# Reading a nanobody interface on a DUF1801 protein

A threonine on a helix of the target, a DUF1801 domain-containing protein from the Terrabacteria group, forms hydrogen bonds with both the loops and the framework of the starting nanobody. Every structure and outcome here is computed, with no experimental confirmation.

Target sequence: MASANKTHATDASVAEFLDGIADPIARDDARHLCAIMGTITGEPATMWGTSIVGFGRRTYRYASGHSGETALIGFSPRTTALALYLTLDFEAETATLAQLGPHRVGKGCLYIKRLAKVDDAALTELVTRSVSAAHALGNS

Starting nanobody: QLQLVESGGGLVQAGGSMRLSCAASGSISNYVMGWHRQAPGKQRELVAAIGIGFTVYDDSVKGRFTISRDNTKNTVYLQMNSLKVEDTAVYYCARADTVETYPVYWGQGTQVTVSS

Structure prediction before any mutation:
Amino acid sequence: MASANKTHATDASVAEFLDGIADPIARDDARHLCAIMGTITGEPATMWGTSIVGFGRRTYRYASGHSGETALIGFSPRTTALALYLTLDFEAETATLAQLGPHRVGKGCLYIKRLAKVDDAALTELVTRSVSAAHALGNS
Amino acid sequence: QLQLVESGGGLVQAGGSMRLSCAASGSISNYVMGWHRQAPGKQRELVAAIGIGFTVYDDSVKGRFTISRDNTKNTVYLQMNSLKVEDTAVYYCARADTVETYPVYWGQGTQVTVSS
Repeated sequence: MASANKTHATDASVAEFLDGIADPIARDDARHLCAIMGTITGEPATMWGTSIVGFGRRTYRYASGHSGETALIGFSPRTTALALYLTLDFEAETATLAQLGPHRVGKGCLYIKRLAKVDDAALTELVTRSVSAAHALGNS
Repeated sequence: QLQLVESGGGLVQAGGSMRLSCAASGSISNYVMGWHRQAPGKQRELVAAIGIGFTVYDDSVKGRFTISRDNTKNTVYLQMNSLKVEDTAVYYCARADTVETYPVYWGQGTQVTVSS
């Protein structure tokens, strides 16, 4: 049985979502990510599901033939970190990740606790390469 | 409402150079500014971005293009050297808003045509 992508773009307000972040440092970090991702994608911020701020869109097709949409790039502010959703081979990014500063990588995610602790140039490089990779997957 | 106006495009021979300008109607000092381009039949893609203390470039232009800014003139520049036919595109200046509705502001674009 074919399954659909359970996370969809919504009309919910990104501003209200970010304004609801209690920690003012985390809130400012999320806004900084919006500036970086918004300028690099050239896309406005959109809520995906209840907690993901996404930028841009691409279509993909499941093996079943069913299709869905996903953001080109996005992030979710979590209790202790920002989870960045990147389309990258993190093993190919070893040099840039070494320059980034404190972080953790997981399945398709880069986790950063405080943007003030990381190198903005390295962060922006990772975002740029992720957007380029996501565009290649989308094919319009 | 922020307005961005690009200028400096035109026809240039491959191997040549060209400088684009983007004049903003308001301050750019605390913003990430970007240049994007759209070639015929292709999606718009990032060329370069400049923030406070950093620059980033698409791999296709690294070493050939340089983004810079003059905050006193509210202007962003793109110096393009060693131009190739594949650099032919409409070039757009962009700025994401960091408050309120988080929109992206765009200029009208300036055409760059690189002939062989």

Numbering is sequential along each chain and follows no antibody scheme. The threonine is target Thr39, held by binder Val32 (CDR1), His36 (framework) and Ala96 (CDR3). All mutations are in the binder.

1. How should V56R/A94T rank against the starting design? Far below it in predicted binding. Binder Val56 in CDR2 rests on target Thr124 and Glu125, while Ala94 only grazes the target. The variant cannot be placed reliably, so crowding by the long arginine is only a guess.

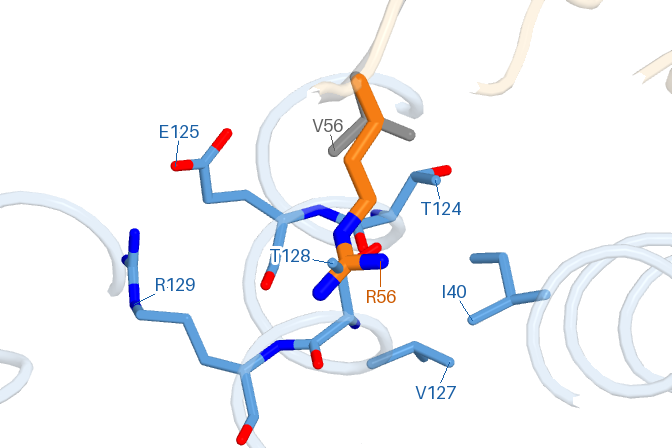
V56R laid onto the earlier pose near target Thr124, Glu125 and Thr128, with the old side chain gray, the new one orange and target residues blue. Each close-up shows one of several predicted models, with close polar atoms joined by dashes; a bond that most other predictions lack is treated as absent in the text.

2. Is M33Y/R95H/Y102L a help, a hindrance or neither? A large hindrance to predicted binding. Binder Tyr102 in CDR3 covers a nonpolar patch of target Val14, Ala15, Leu18, Cys34 and Ala45, where leucine finds no lasting hold in this variant. That loss is the likeliest cause, since the other two positions skim target Thr39 before and after.

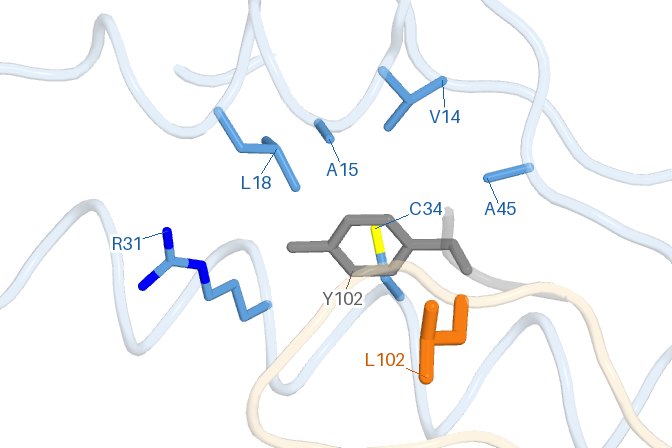
Y102L beside target Val14, Ala15, Leu18, Cys34 and Ala45.

3. With G53R/E100Q, would the complex be more or less stable? More stable, as modelled, and this becomes the running best. Binder Gly53 has no steady partner, whereas arginine forms a salt bridge with target Asp120, and neighboring binder Phe54 gains target Ile36. The charge pair probably matters more than binder position 100, which still just brushes target Ala15.

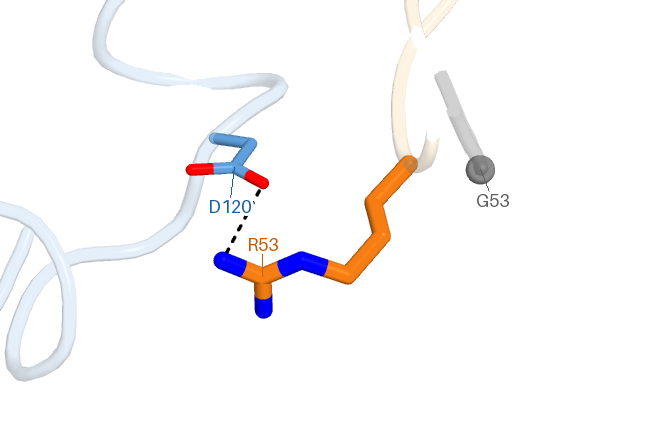
G53R beside target Asp120.

4. Does R53K/V56M bind more tightly or more loosely than the running best? Far more loosely, by prediction. Lysine keeps the positive charge but loses the bridge to target Asp120, suggesting that arginine's reach and shape matter. Methionine retains target Thr128 but gives up valine's contacts with Thr124 and Glu125. Either mutation could be responsible.

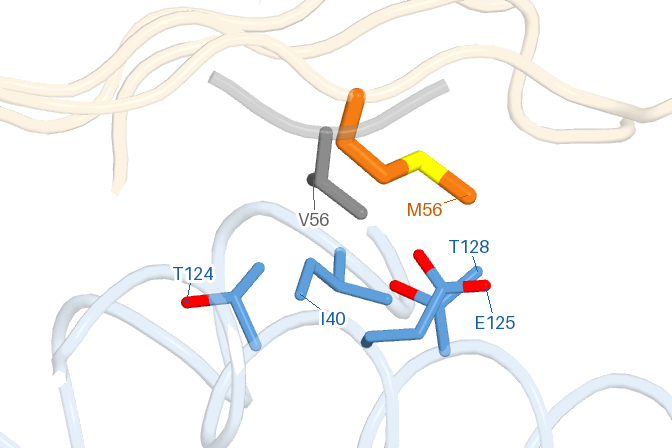
V56M beside target Thr124, Glu125 and Thr128.

5. Is V32I/Q100G worth synthesizing for tighter binding? No, it is predicted to bind far worse. Binder Ile32 loses valine's packing on target Ile36 and its backbone hydrogen bond to Thr39, while the new glycine hardly meets the target. The pose shifts and binder His36 also lets go of target Thr39, so a disturbed hydrogen bond network is a plausible cause.

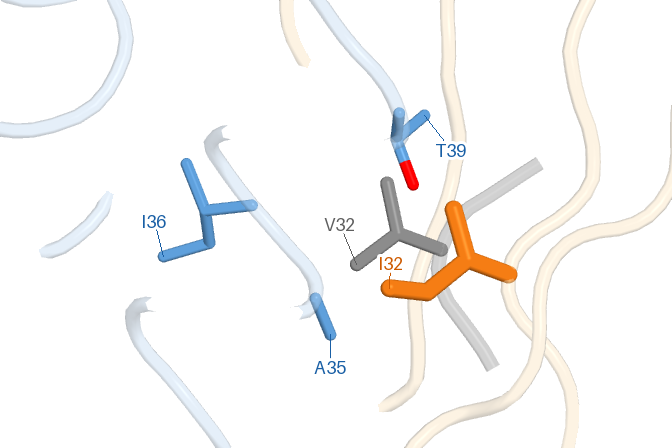
V32I beside target Ala35, Ile36 and Thr39.

6. Where does R53N/Y102L/V104A rank against the running best? Far below it in computed binding, with no dependable pose. Asparagine cannot form the salt bridge to target Asp120, leucine replaces the ring on the nonpolar patch, and alanine shortens a side chain lying on target Gly42 and Glu43. Their separate costs are unknown.

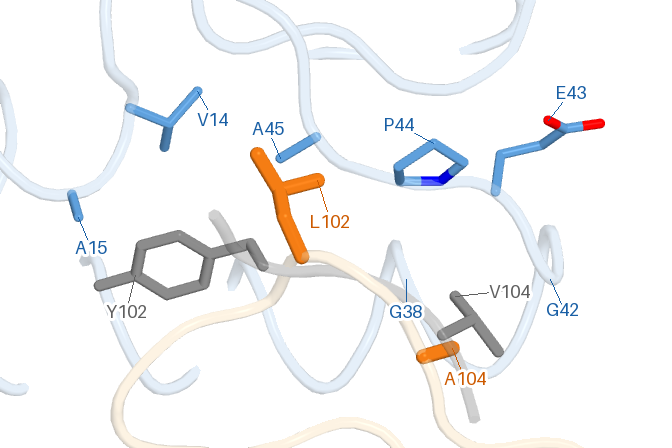
Y102L and V104A near target Val14, Ala15, Gly42 and Glu43.

7. What is the verdict on R53Y? A large hindrance to predicted binding. The variant's placement is uncertain, but this lone mutation shows that binder Arg53 matters in this design, presumably because a neutral ring cannot replace its charge pairing with target Asp120.

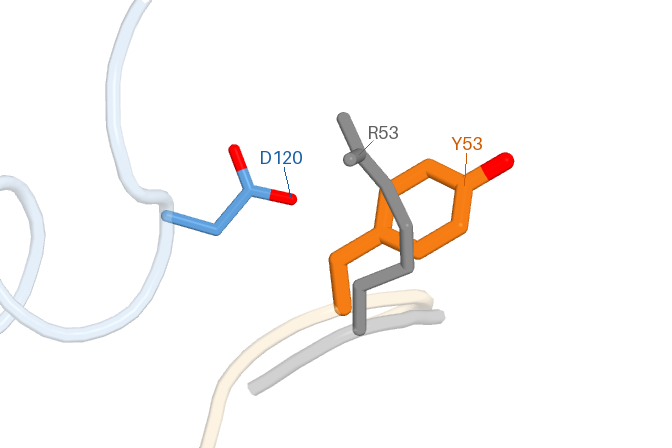
R53Y laid onto the earlier pose beside target Asp120.

8. Would V32I/V99A/Y102V make the complex more or less stable? Much less stable, as modelled. Binder Val102 fails to hold the nonpolar patch, probably because it is too short, and binder positions 32 and 96 lose their backbone hydrogen bonds to target Thr39. Binder position 99 has no regular contact in either form.

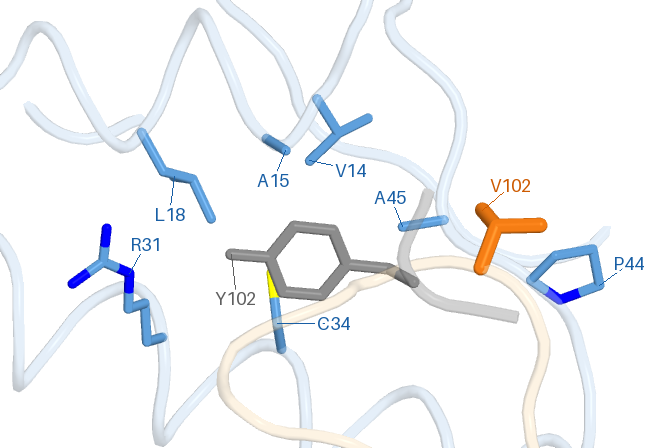
Y102V near target Val14, Leu18, Cys34 and Ala45.

9. Is binding tighter or looser with F54H/Y102P/V104P? Far looser, by prediction, and no trustworthy pose emerges. Binder Phe54 had lain against target Ile36, Asp120 and Thr124, and Tyr102 had shared a backbone hydrogen bond with target Ala45. Histidine is more polar than phenylalanine, while prolines lack the backbone amide hydrogen and may distort CDR3.

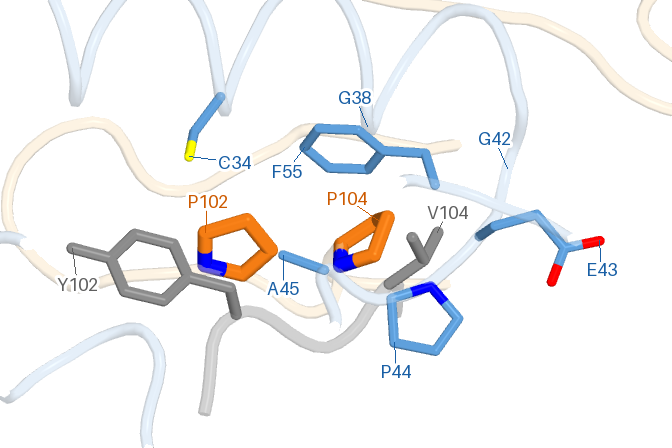
Y102P and V104P near target Gly42, Glu43, Pro44 and Ala45.

10. Does A49I/I52P/Y57L merit synthesis? Likely yes: predicted binding improves, and all three mutations carry forward. Binder Ala49 scarcely reaches the target, but isoleucine settles against target Thr39, Ile40 and Thr124, plausibly filling a gap. Binder Pro52 and Leu57 make no steady contact, while Arg44 gains a hydrogen bond to the backbone of target Thr41. The gain comes even though binder Arg53 loses its salt bridge and Val32 its hydrogen bond.

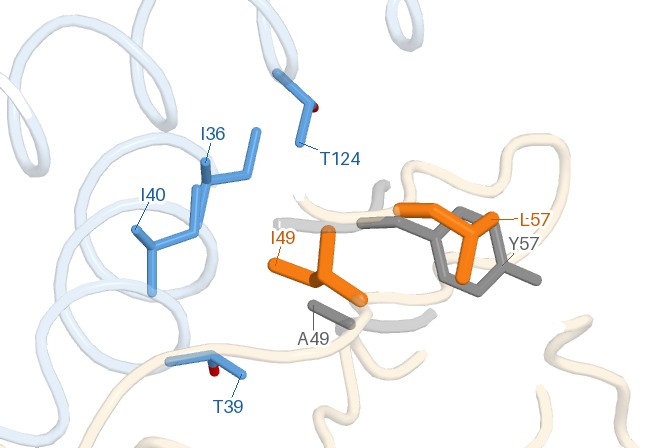
A49I and Y57L with target Ile36, Thr39, Ile40 and Thr124.

11. How does A96T/Q100M compare with the running best? It falls far below in predicted binding. Binder Ala96 sits close against target Ala35, Gly38 and Thr39, whereas binder Gln100 is peripheral. Threonine branches next to the backbone and may fit poorly there, but no reliable pose is available to check this.

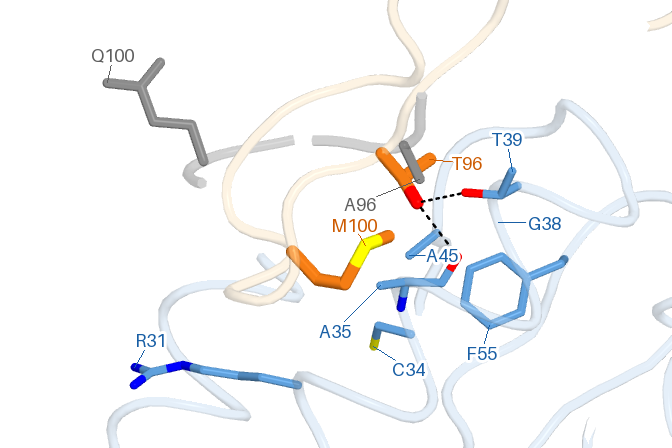
A96T and Q100M near target Cys34, Ala35, Gly38 and Thr39.

12. Does Y102A help, hinder or do neither? It hinders predicted binding. Alanine gives up the nonpolar patch and the backbone hydrogen bond with target Ala45, and binder Arg44 loses its polar links to target Thr41, Gly42 and Glu43. Binder Gln100 picks up target Val14, apparently too little to compensate. This step isolates the value of the tyrosine side chain.

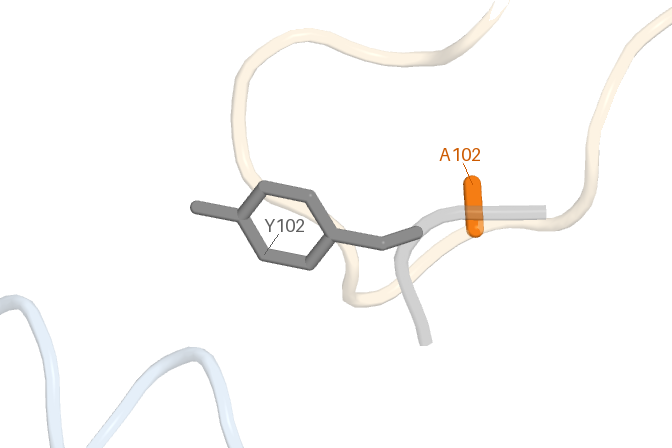
Y102A with the old binder laid onto the new pose and no target residue near enough to draw.

13. If V32I/A96G/V104I goes in, does stability rise or fall? The complex is predicted to be less stable. Binder Gly96 keeps its hydrogen bond to target Thr39 but loses alanine's packing, and binder Ile104 trades target Gly42 and Glu43 for Gly38. Binder Tyr102 also parts from target Ala45. Since Ile32 keeps valine's contacts, the CDR3 changes look the likelier cause.

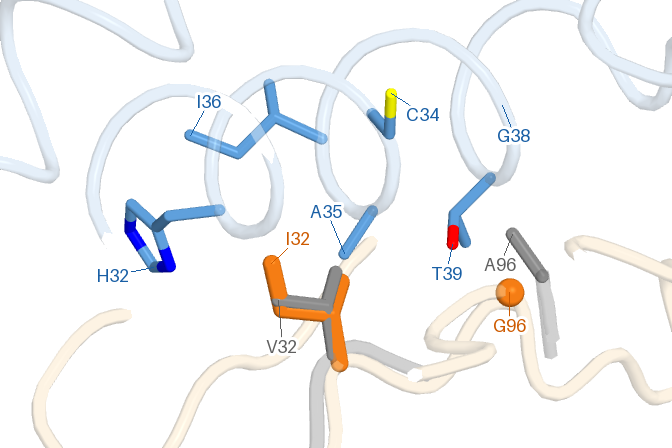
V32I and A96G beside target Ala35, Ile36, Gly38 and Thr39.

14. Does P103G bind more tightly or more loosely? More tightly, by prediction, making it the running best. Both proline and glycine merely brush target Pro44, but binder Thr98 gains target Cys34, and binder Tyr102 gains a hydrogen bond to target Arg31 while losing its packing on Ala45. Glycine's flexibility may let the loop seat its neighbors better.

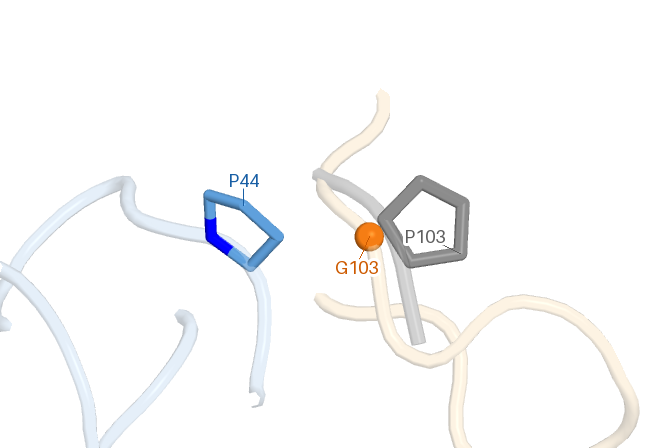
P103G beside target Pro44.

15. Is A96L/Y102L worth making for tighter binding? Probably not; predicted binding looks unchanged, and the running best stays. Binder Leu102 now covers the nonpolar patch and keeps the backbone bond with target Ala45, though it lacks tyrosine's bond to Arg31. Binder Leu96 adds target Cys34 but loses its hydrogen bond to Thr39. Compared with step 2, leucine may benefit from Gly103, Leu96 or other intervening changes.

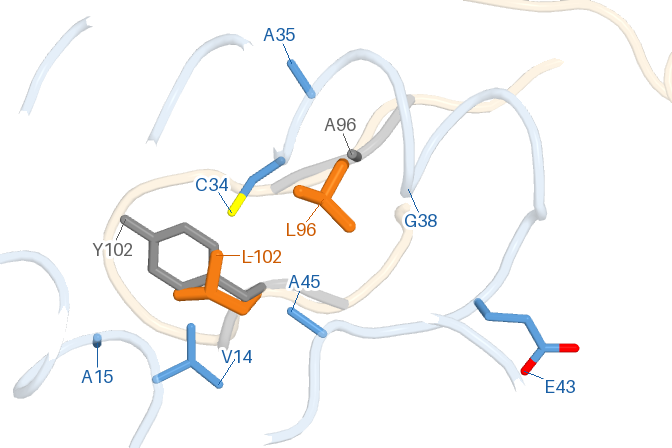
A96L and Y102L near target Val14, Cys34, Ala35 and Ala45.

16. Where should R95K/A96G be ranked? Level with the running best in predicted binding, and it is not kept. Binder position 95 stays marginal. Binder Gly96 loses packing on target Ala35 and Gly38 but keeps its backbone bond to Thr39. Binder Val32 regains its own bond to that threonine and touches target Ile36, perhaps offsetting the loss.

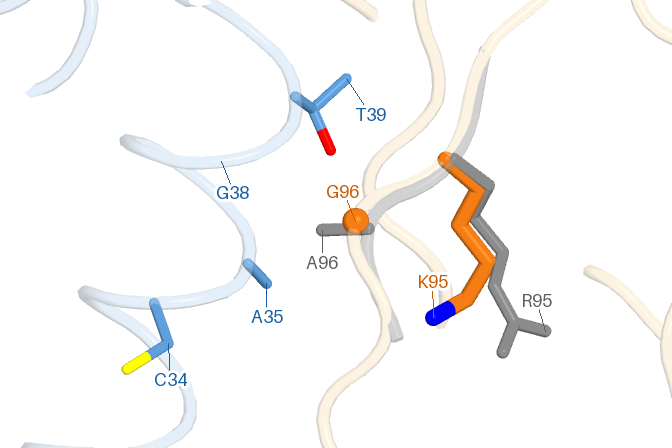
R95K and A96G beside target Ala35, Gly38 and Thr39.

The best design overall carries A49I/I52P/G53R/Y57L/E100Q/P103G, from steps 3, 10 and 14, and is predicted to bind far better than the start.

Final nanobody: QLQLVESGGGLVQAGGSMRLSCAASGSISNYVMGWHRQAPGKQRELVAIIGPRFTVLDDSVKGRFTISRDNTKNTVYLQMNSLKVEDTAVYYCARADTVQTYGVYWGQGTQVTVSS

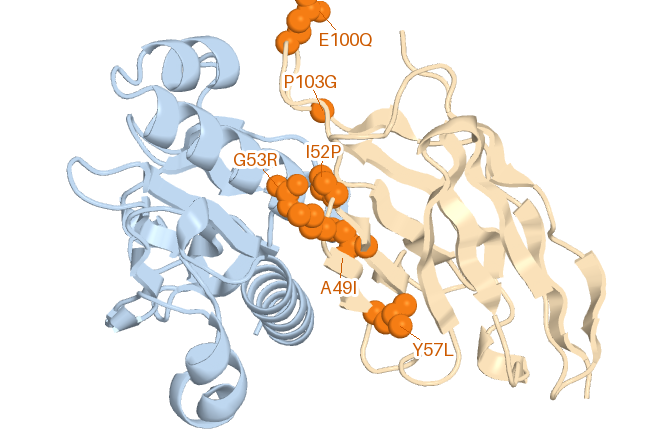
The whole final complex, with the target pale blue, the binder pale orange and side chains that differ from the start as orange spheres.

The predictions favor a large hydrophobic side chain at binder position 102, covering target Val14, Ala15, Leu18 and Cys34, with a flexible glycine at binder position 103. Tyrosine serves well, and leucine keeps pace in only one combination. Around target Thr39 and Ile40, they favor hydrogen bonds from binder His36 and the Ala96 backbone, with nonpolar packing from Val32 and Ile49. Position 96 also tolerates glycine or leucine in some pairings. Along the target helix bearing Asp120 and Thr124, they favor keeping binder Phe54, Val56 and Arg53, although the arginine's salt bridge is absent from the final model.

The clearest things to avoid are alanine at binder position 102 and tyrosine at 53. Variants with Ile32 or Thr96, or with Phe54, Val56 or Val104 replaced, are also predicted to bind worse, but those mutations always come with others, so their individual costs remain uncertain.